Interviewer: The last residue of this target chain is a tryptophan, a broad aromatic side chain with a lot of greasy surface. The target is a 2'-5' RNA ligase from Comamonadaceae, and the binder is a nanobody. Here are both sequences, each numbered straight along its chain.
Target: MSQLHDLYYFLFPTPLAAETAKRLLQRLQGPCGAGRGEPMSLDRLHITLHYLGRFLNSIPREVIDLALAAGSAMDYEPFGVRLDVLQSRGGFEKGTFGTVELAPQAGAARELRGFQHALGNTMRRMGFAETQIRSHFHPHMTLHYKHERIDPMVVAPVAWTVTQFALVDSLYGLSRHDVLARWSLQARQQAFLDW
Starting nanobody: QVQLVESGGGLVQAGGSLRLSCAASGLIFIIPALGWFRQAPGKEREFVAAISVGGGTKYADSVKGRFTISRDNSKNTQYLQMNSLKPEDTAVYYCAAKSNVELPNGGPRTYWGQGTQVTVSS

Structure prediction before any mutation:
Amino acid sequence: MSQLHDLYYFLFPTPLAAETAKRLLQRLQGPCGAGRGEPMSLDRLHITLHYLGRFLNSIPREVIDLALAAGSAMDYEPFGVRLDVLQSRGGFEKGTFGTVELAPQAGAARELRGFQHALGNTMRRMGFAETQIRSHFHPHMTLHYKHERIDPMVVAPVAWTVTQFALVDSLYGLSRHDVLARWSLQARQQAFLDW
Amino acid sequence: QVQLVESGGGLVQAGGSLRLSCAASGLIFIIPALGWFRQAPGKEREFVAAISVGGGTKYADSVKGRFTISRDNSKNTQYLQMNSLKPEDTAVYYCAAKSNVELPNGGPRTYWGQGTQVTVSS
């Protein structure tokens, strides 16, 4: 049986931030058709940092090893994320719907962008091809698929301190994310003190 | 699979110097902190020194000013320069590596070398 695997680096919101995002999603699901479609489940909320590729049946061990090495080479302190713009992406054709996402305001998210760029640099050092390294980063967290277009609006922020990131195997068609590895971000002095 | 191999131990007179080396092999880039521990006969293993991937260092109070840890990332090797050695520094010295990654079958791990004997005579 053929199985496609999509390999990513993800950030996950904290449980509290995910619940805040769910409340915003519930406000989007009114009595009209906008409440239909495919809302993102709480346990699947994420920010995609990089897409490393699609693999048939298994991810090559070499790719996993390089991704583990790249993630492990990150020397980055915890940082804040604030998503406070609710907006649509795609779905402009008659009879189709797009996604609804949370995103930072324009010019915001310096630390998140710096982290994603730093991770891209470690991936490059480990030998990932430039086609596997996202250079144009649009930070966002998808809340809903197949939703009618909404006008952009500033909302109560979904915010958390990023202390972890993950390497994730997304099994296409199974609605399943397998976390292959998880890294904690720590202050430099903290990395010594916990021996 | 990560493997740690120590070298450079031996017998030295008090006041002398030794340089320990620890070569790491395997997926070295999943090892954010490298360190040294020591164990004297009849005592518990104690922390000596550590160095992060970013170069930050930490030392036990008993060795500050006398010992210097360093790492050469291009050679996947760490070093412990031990100066002004005292008889109480006599111990088996263990190289250690600590991963920062949590895998499905276990959290962050500490890897240990087999140890190298350091003996400081009066």
What surrounds that tryptophan?

Designer: In the starting model, four binder residues pack against the target's W195: A33 in CDR1, F37 in the framework, and A96 and K98 in CDR3. K98 also hydrogen-bonds to the backbone of the target's D194. Further along CDR3, V101 packs on the target's W183, L103 on A181 and P104 on L180, while the backbones of the binder's E102 and the target's R182 pair. CDR1 reaches a target helix through F29, which packs on A69. All of this is computed: every structure is a model, and every verdict on binding comes from a prediction about the interface, not from a laboratory measurement.

Interviewer: Take the start as the template. Give a verdict on F29Q, I30R and V101A together: is the predicted binding tighter, looser or the same?

Designer: Looser, by prediction, so the template stays. F29 packs on the target's A69, I30 grazes A69 and S72, and V101 packs on W183. The variant's model never settles on a placement, so its new contacts can't be read. My inference is that the three substitutions together strip greasy surface from the binder. Which one matters most is unknown.

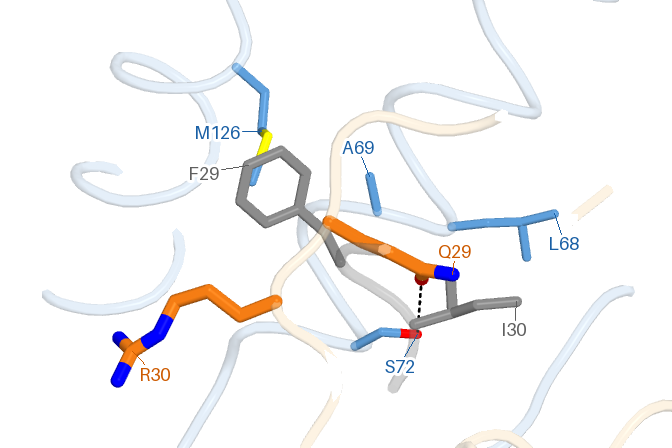
F29Q and I30R in CDR1, old side chains gray and new ones orange, near the target's L68, A69, S72 and M126 in blue. Here and below, any dashes link polar atoms that lie close in one sampled model; the text counts only contacts that most of the models share.

Interviewer: Does the L34F, G35D and N100S variant still hold onto the target as well as before, in the prediction?

Designer: No, it is expected to hold on less well, and the template is unchanged. L34 and G35, in CDR1, only graze the target's W195. N100, in CDR3, uses its side chain to hydrogen-bond to the backbone of S72. Again the model gives no trustworthy placement for the new residues. One likely problem is D35, which would bring a negative charge close to a greasy tryptophan, but the trio can't be untangled.

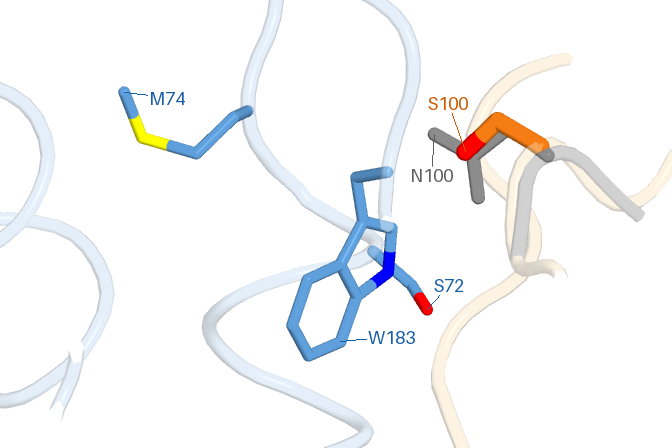
N100S in CDR3, with the target's S72, M74 and W183.

Interviewer: Now K98A with P104A. Which direction does the predicted affinity for the target move?

Designer: Downward, and by a large step, so the template carries on as it was. K98 does two jobs at the end of the target chain, hydrogen-bonding to the backbone of D194 and packing on W195. P104 packs on L180. Alanine is too short to replace much of either, which probably explains the predicted loss, though the two shares can't be separated. The variant has no reliable pose of its own.

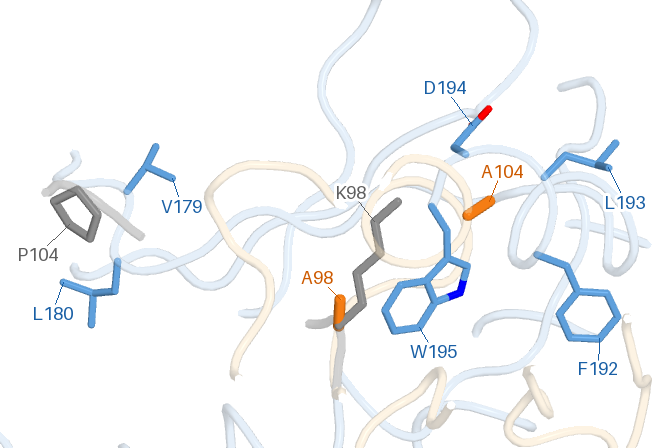
K98A and P104A, the variant laid onto the earlier design's pose, with the target's V179, L180, F192, L193, D194 and W195.

Interviewer: Give a verdict on A33I plus G56I: does the model call it tighter, looser or the same?

Designer: Tighter, it predicts, and this variant becomes the template. A33 packs on the target's W195; I33 packs on both W195 and F192. G56, in CDR2, has no steady contact, whereas I56 packs on F192 and R188. Nearby, A50 now packs on F192, and S52 and V53 both reach D75. The costs are K58's packing on L193 and N100's hydrogen bond to S72. I infer that added greasy bulk suits this aromatic patch, but neither substitution is tested alone.

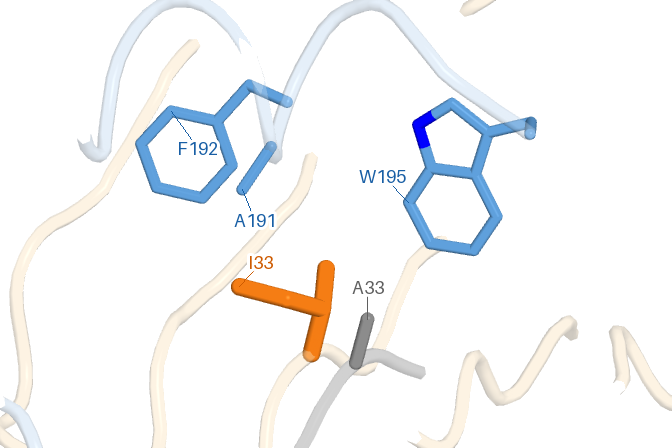
A33I in CDR1, with the target's A191, F192 and W195.

Interviewer: On that new template, does the I28L and N100K variant hold onto the target as well as before, by prediction?

Designer: No, the hold is predicted to be weaker, and the template stays. I28, in CDR1, grazes the target's D65 and L68, and L28 has no steady contact at all. N100 now bonds to the backbone of S184 through both its backbone and its side chain. K100 gives that up for a hydrogen bond to Q186. CDR2 also loses its contacts with D75, and I56 lets go of F192. A longer, charged side chain may not fit where N100 sits, but I28L could share the blame.

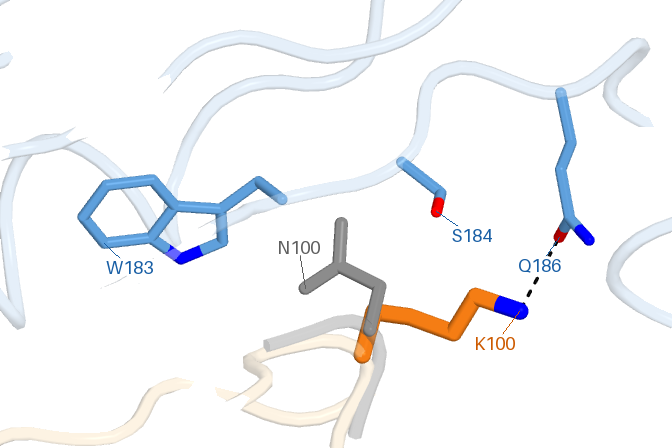
N100K in CDR3, with the target's W183, S184 and Q186.

Interviewer: L103F comes next, by itself. Which way does the predicted affinity go?

Designer: Downward, so the template is kept. The contact at the site itself actually grows: L103 packs on the target's A181, and F103 packs on A181 and L68. Meanwhile, in CDR2, S52 and G54 lose their hydrogen bonds to D75. Perhaps the larger ring shifts the binder slightly and costs it those bonds, but that is only an inference.

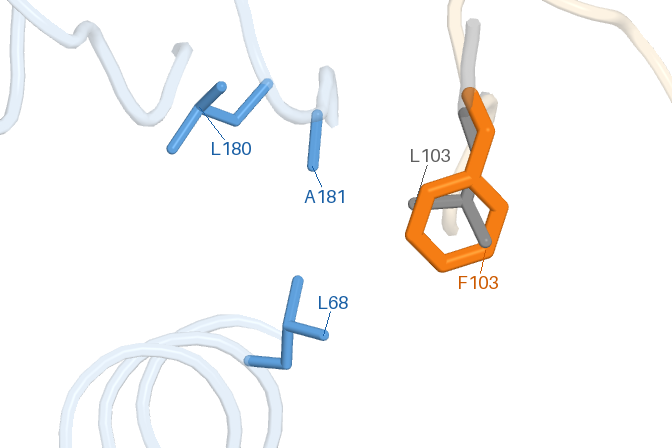
L103F in CDR3, with the target's L68, L180 and A181.

Interviewer: And I28L alone, on the same template? Tighter, looser or the same, as computed?

Designer: Looser, according to the prediction, and the template doesn't change. I28 only grazes the target's D65 and L68, while L28 packs properly on D65. So the contacts don't explain the result. The two side chains are equally greasy and differ mainly in shape.

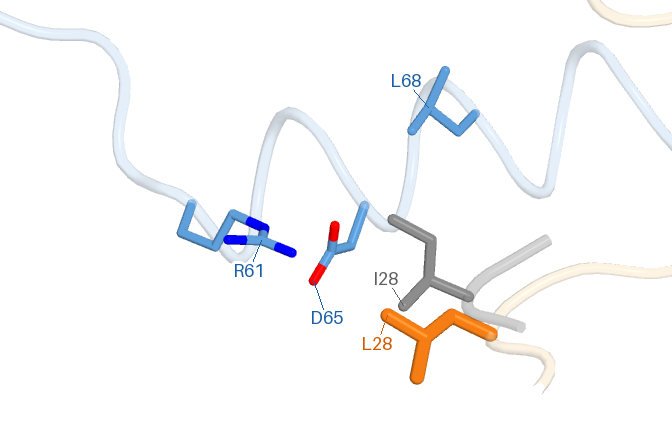
I28L in CDR1, with the target's R61, D65 and L68.

Interviewer: Does the I51P variant still hold on as well as the template, in the model's view?

Designer: No, it is predicted to do far worse, so the template stands. I51, in CDR2, only grazes the target's F192, so lost contact seems too small a cause. Proline's ring stiffens the backbone, and I suspect that disturbs the shape of CDR2. The model finds no dependable placement for P51.

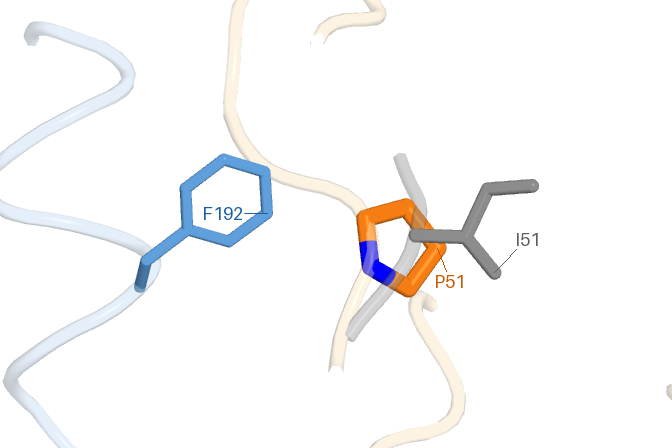
I51P in CDR2, the variant laid onto the earlier design's pose, with the target's F192.

Interviewer: Try I28N with N100S. Which direction does the predicted affinity move?

Designer: Downward again, and far, leaving the template in place. I28 lies lightly against the target's D65 and L68, and N100 holds the backbone of S184. Neither new residue can be placed with confidence. N28 swaps a greasy side chain for a polar one, and S100 has a shorter reach. Either could plausibly hurt, and the pair can't be split.

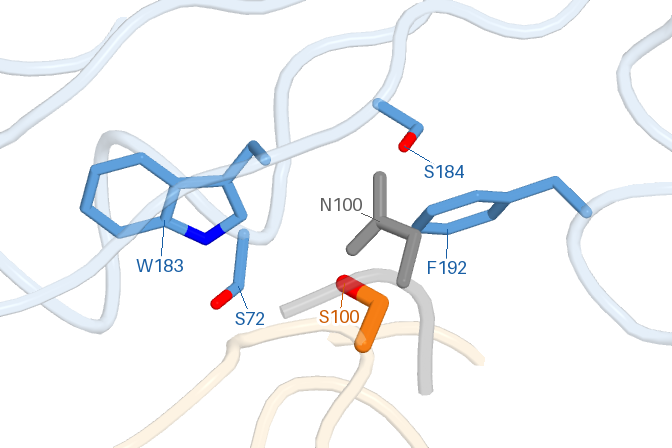
N100S in CDR3, with the target's S72, W183, S184 and F192.

Interviewer: Give a verdict on V101D: tighter, looser or the same predicted binding?

Designer: Much looser, the prediction says, and the template remains. V101 sits in CDR3 and packs on the target's W183. D101 has no dependable pose. With only one substitution, the inference is fairly direct: a charged side chain is a poor replacement for a greasy one against a tryptophan.

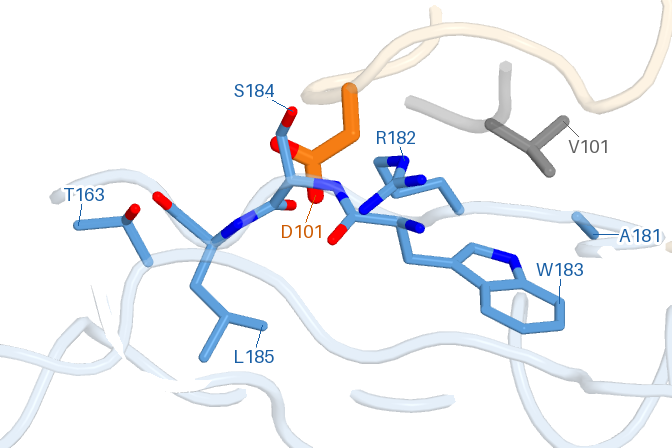
V101D in CDR3, the variant laid onto the earlier design's pose, with the target's T163, A181, R182, W183, S184 and L185.

Interviewer: P32Y, in CDR1. Is the variant expected to hold onto the target as well as before?

Designer: Yes, and even better, by prediction, so it becomes the template. Y32 itself has no steady contact; P32 merely grazes the target's S72. The changes are in its neighbours: I30 now packs on A69, I31 on L68 and V53 on S72. In exchange, F29 leaves S72, and S52 and V53 leave D75. Removing a stiff proline may let CDR1 settle differently, though the contacts don't prove it.

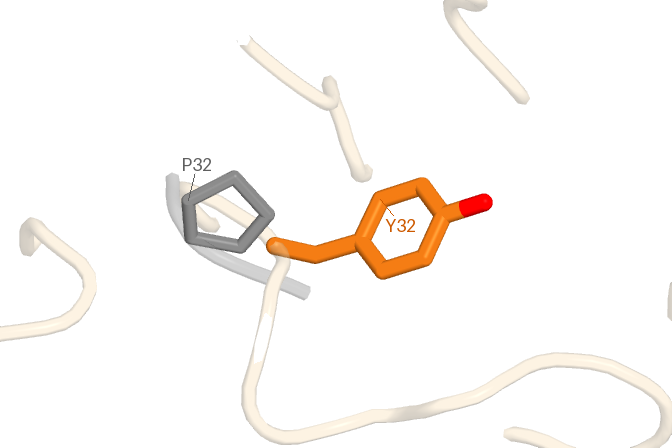
P32Y in CDR1, the old binder laid onto the new pose, with no target residue close enough to be drawn.

Interviewer: With Y32 in place, consider G54D. Which direction does the predicted affinity take?

Designer: Upward, and the template moves with it. G54, in CDR2, has no steady contact here. D54 packs on the target's A73 and forms salt bridges with R125 and R188. The likely reason is simple charge pairing: one negative side chain between two positive ones.

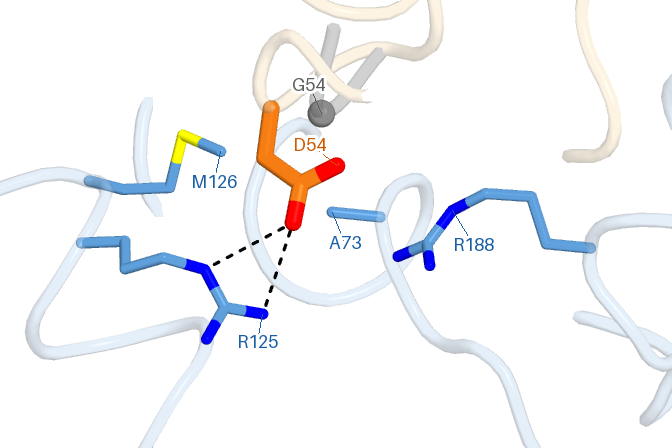
G54D in CDR2, with the target's A73, R125, M126 and R188.

Interviewer: Now I28L, S52A and L103F together, on the template with D54. Tighter, looser or the same in the prediction?

Designer: Tighter, as modelled, and this variant is the new template. L28 packs on the target's D65, F103 on L68 as well as A181, and A52 on R188 as well as F192. Some CDR3 contacts go: N100 with S72, V101 with A181 and P104 with L180. I28L and L103F each look worse alone on an earlier template, so the benefit seems to depend on the combination, the changed background or both. S52A is never isolated.

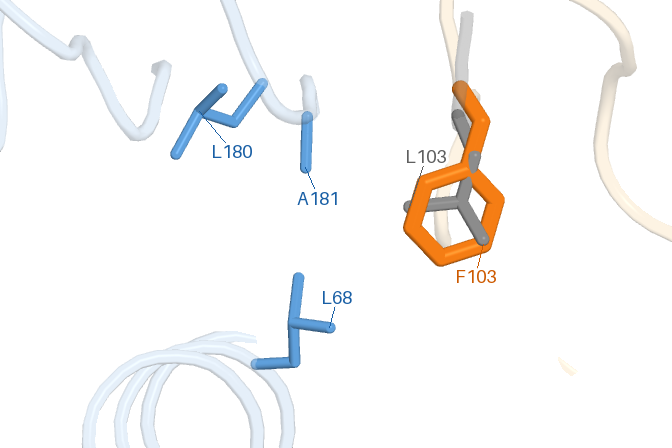
L103F in CDR3, with the target's L68, L180 and A181.

Interviewer: Does the E102T variant hold on as well as that template, by prediction?

Designer: Yes, just about as well, so there is no reason to replace the template. E102 pairs with the target's R182 backbone to backbone, and T102 keeps that pairing. Since the bond doesn't involve the side chain, it is reasonable that the swap matters little.

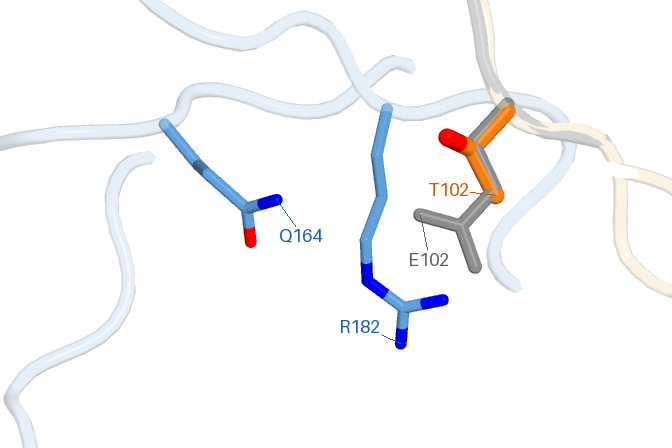
E102T in CDR3, with the target's Q164 and R182.

Interviewer: And L28N, I30R and T57F together? Which way does the predicted affinity move?

Designer: Downward, and the template holds. L28 packs on the target's D65, but N28 has no steady contact. I30 packs on D65 and A69, while R30 keeps only A69. T57 and F57 both just graze F192. Losing greasy contact in CDR1 is the likeliest reason, though the three substitutions aren't separated.

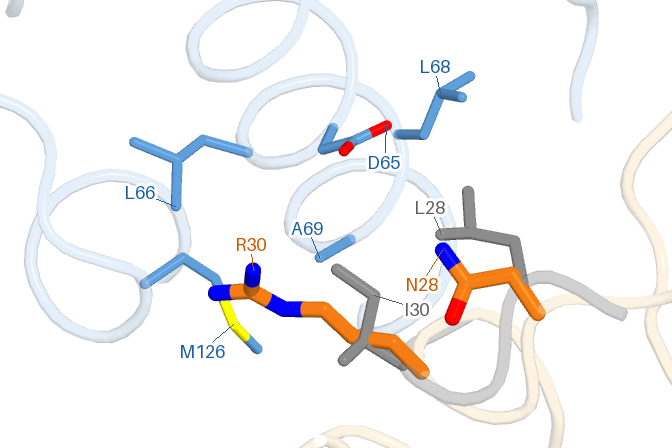
L28N and I30R in CDR1, with the target's D65, L66, L68, A69 and M126.

Interviewer: So which design finishes on top?

Designer: The one carrying I28L, P32Y, A33I, S52A, G54D, G56I and L103F. It is predicted to bind far better than the start, with a confidently modelled interface. Whether it really binds is unknown.
Final nanobody: QVQLVESGGGLVQAGGSLRLSCAASGLLFIIYILGWFRQAPGKEREFVAAIAVDGITKYADSVKGRFTISRDNSKNTQYLQMNSLKPEDTAVYYCAAKSNVEFPNGGPRTYWGQGTQVTVSS

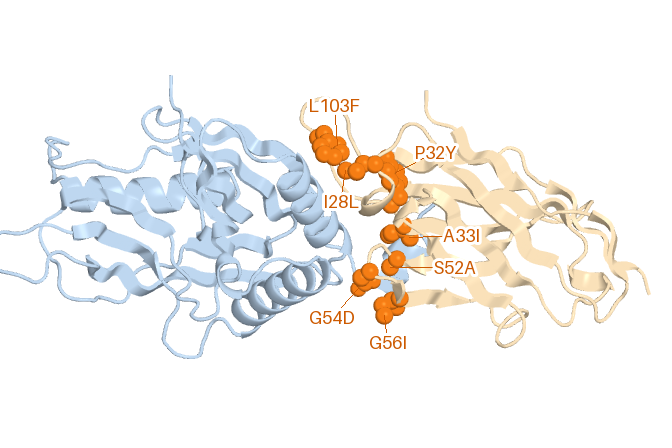
The whole final complex, target pale blue and nanobody pale orange, with the side chains that differ from the start as orange spheres.

Interviewer: What does this target want from a binder?

Designer: The predictions favor greasy side chains around the target's F192 and W195. I33 and I56 serve there, although they arrive together, alongside F37, A50 and A96. K98 is worth keeping for its hydrogen bonds near the chain end and its packing on W195; trimming it along with P104 is predicted to be very costly.

At position 54 they favor a negative charge, facing the target's R125 and R188. That is the clearest single gain. At 101 they favor valine against W183: aspartate is predicted to be far worse, and alanine appears only in a losing group. Position 102 tolerates a swap, because its backbone does the work.

Along the target's helix, at D65, L68 and A69, greasy residues at 28, 30 and 31 look suitable. Asparagine at 28 and arginine at 30 appear only in groups predicted to be worse. L28 and F103 come with a caution, since each helps only as part of a later combination. At 100, lysine and serine both coincide with losses, but never alone.

Avoid proline at 51, and avoid placing a charge against a tryptophan without a partner for it. And judge a substitution on the current template, because its predicted value can change with its surroundings.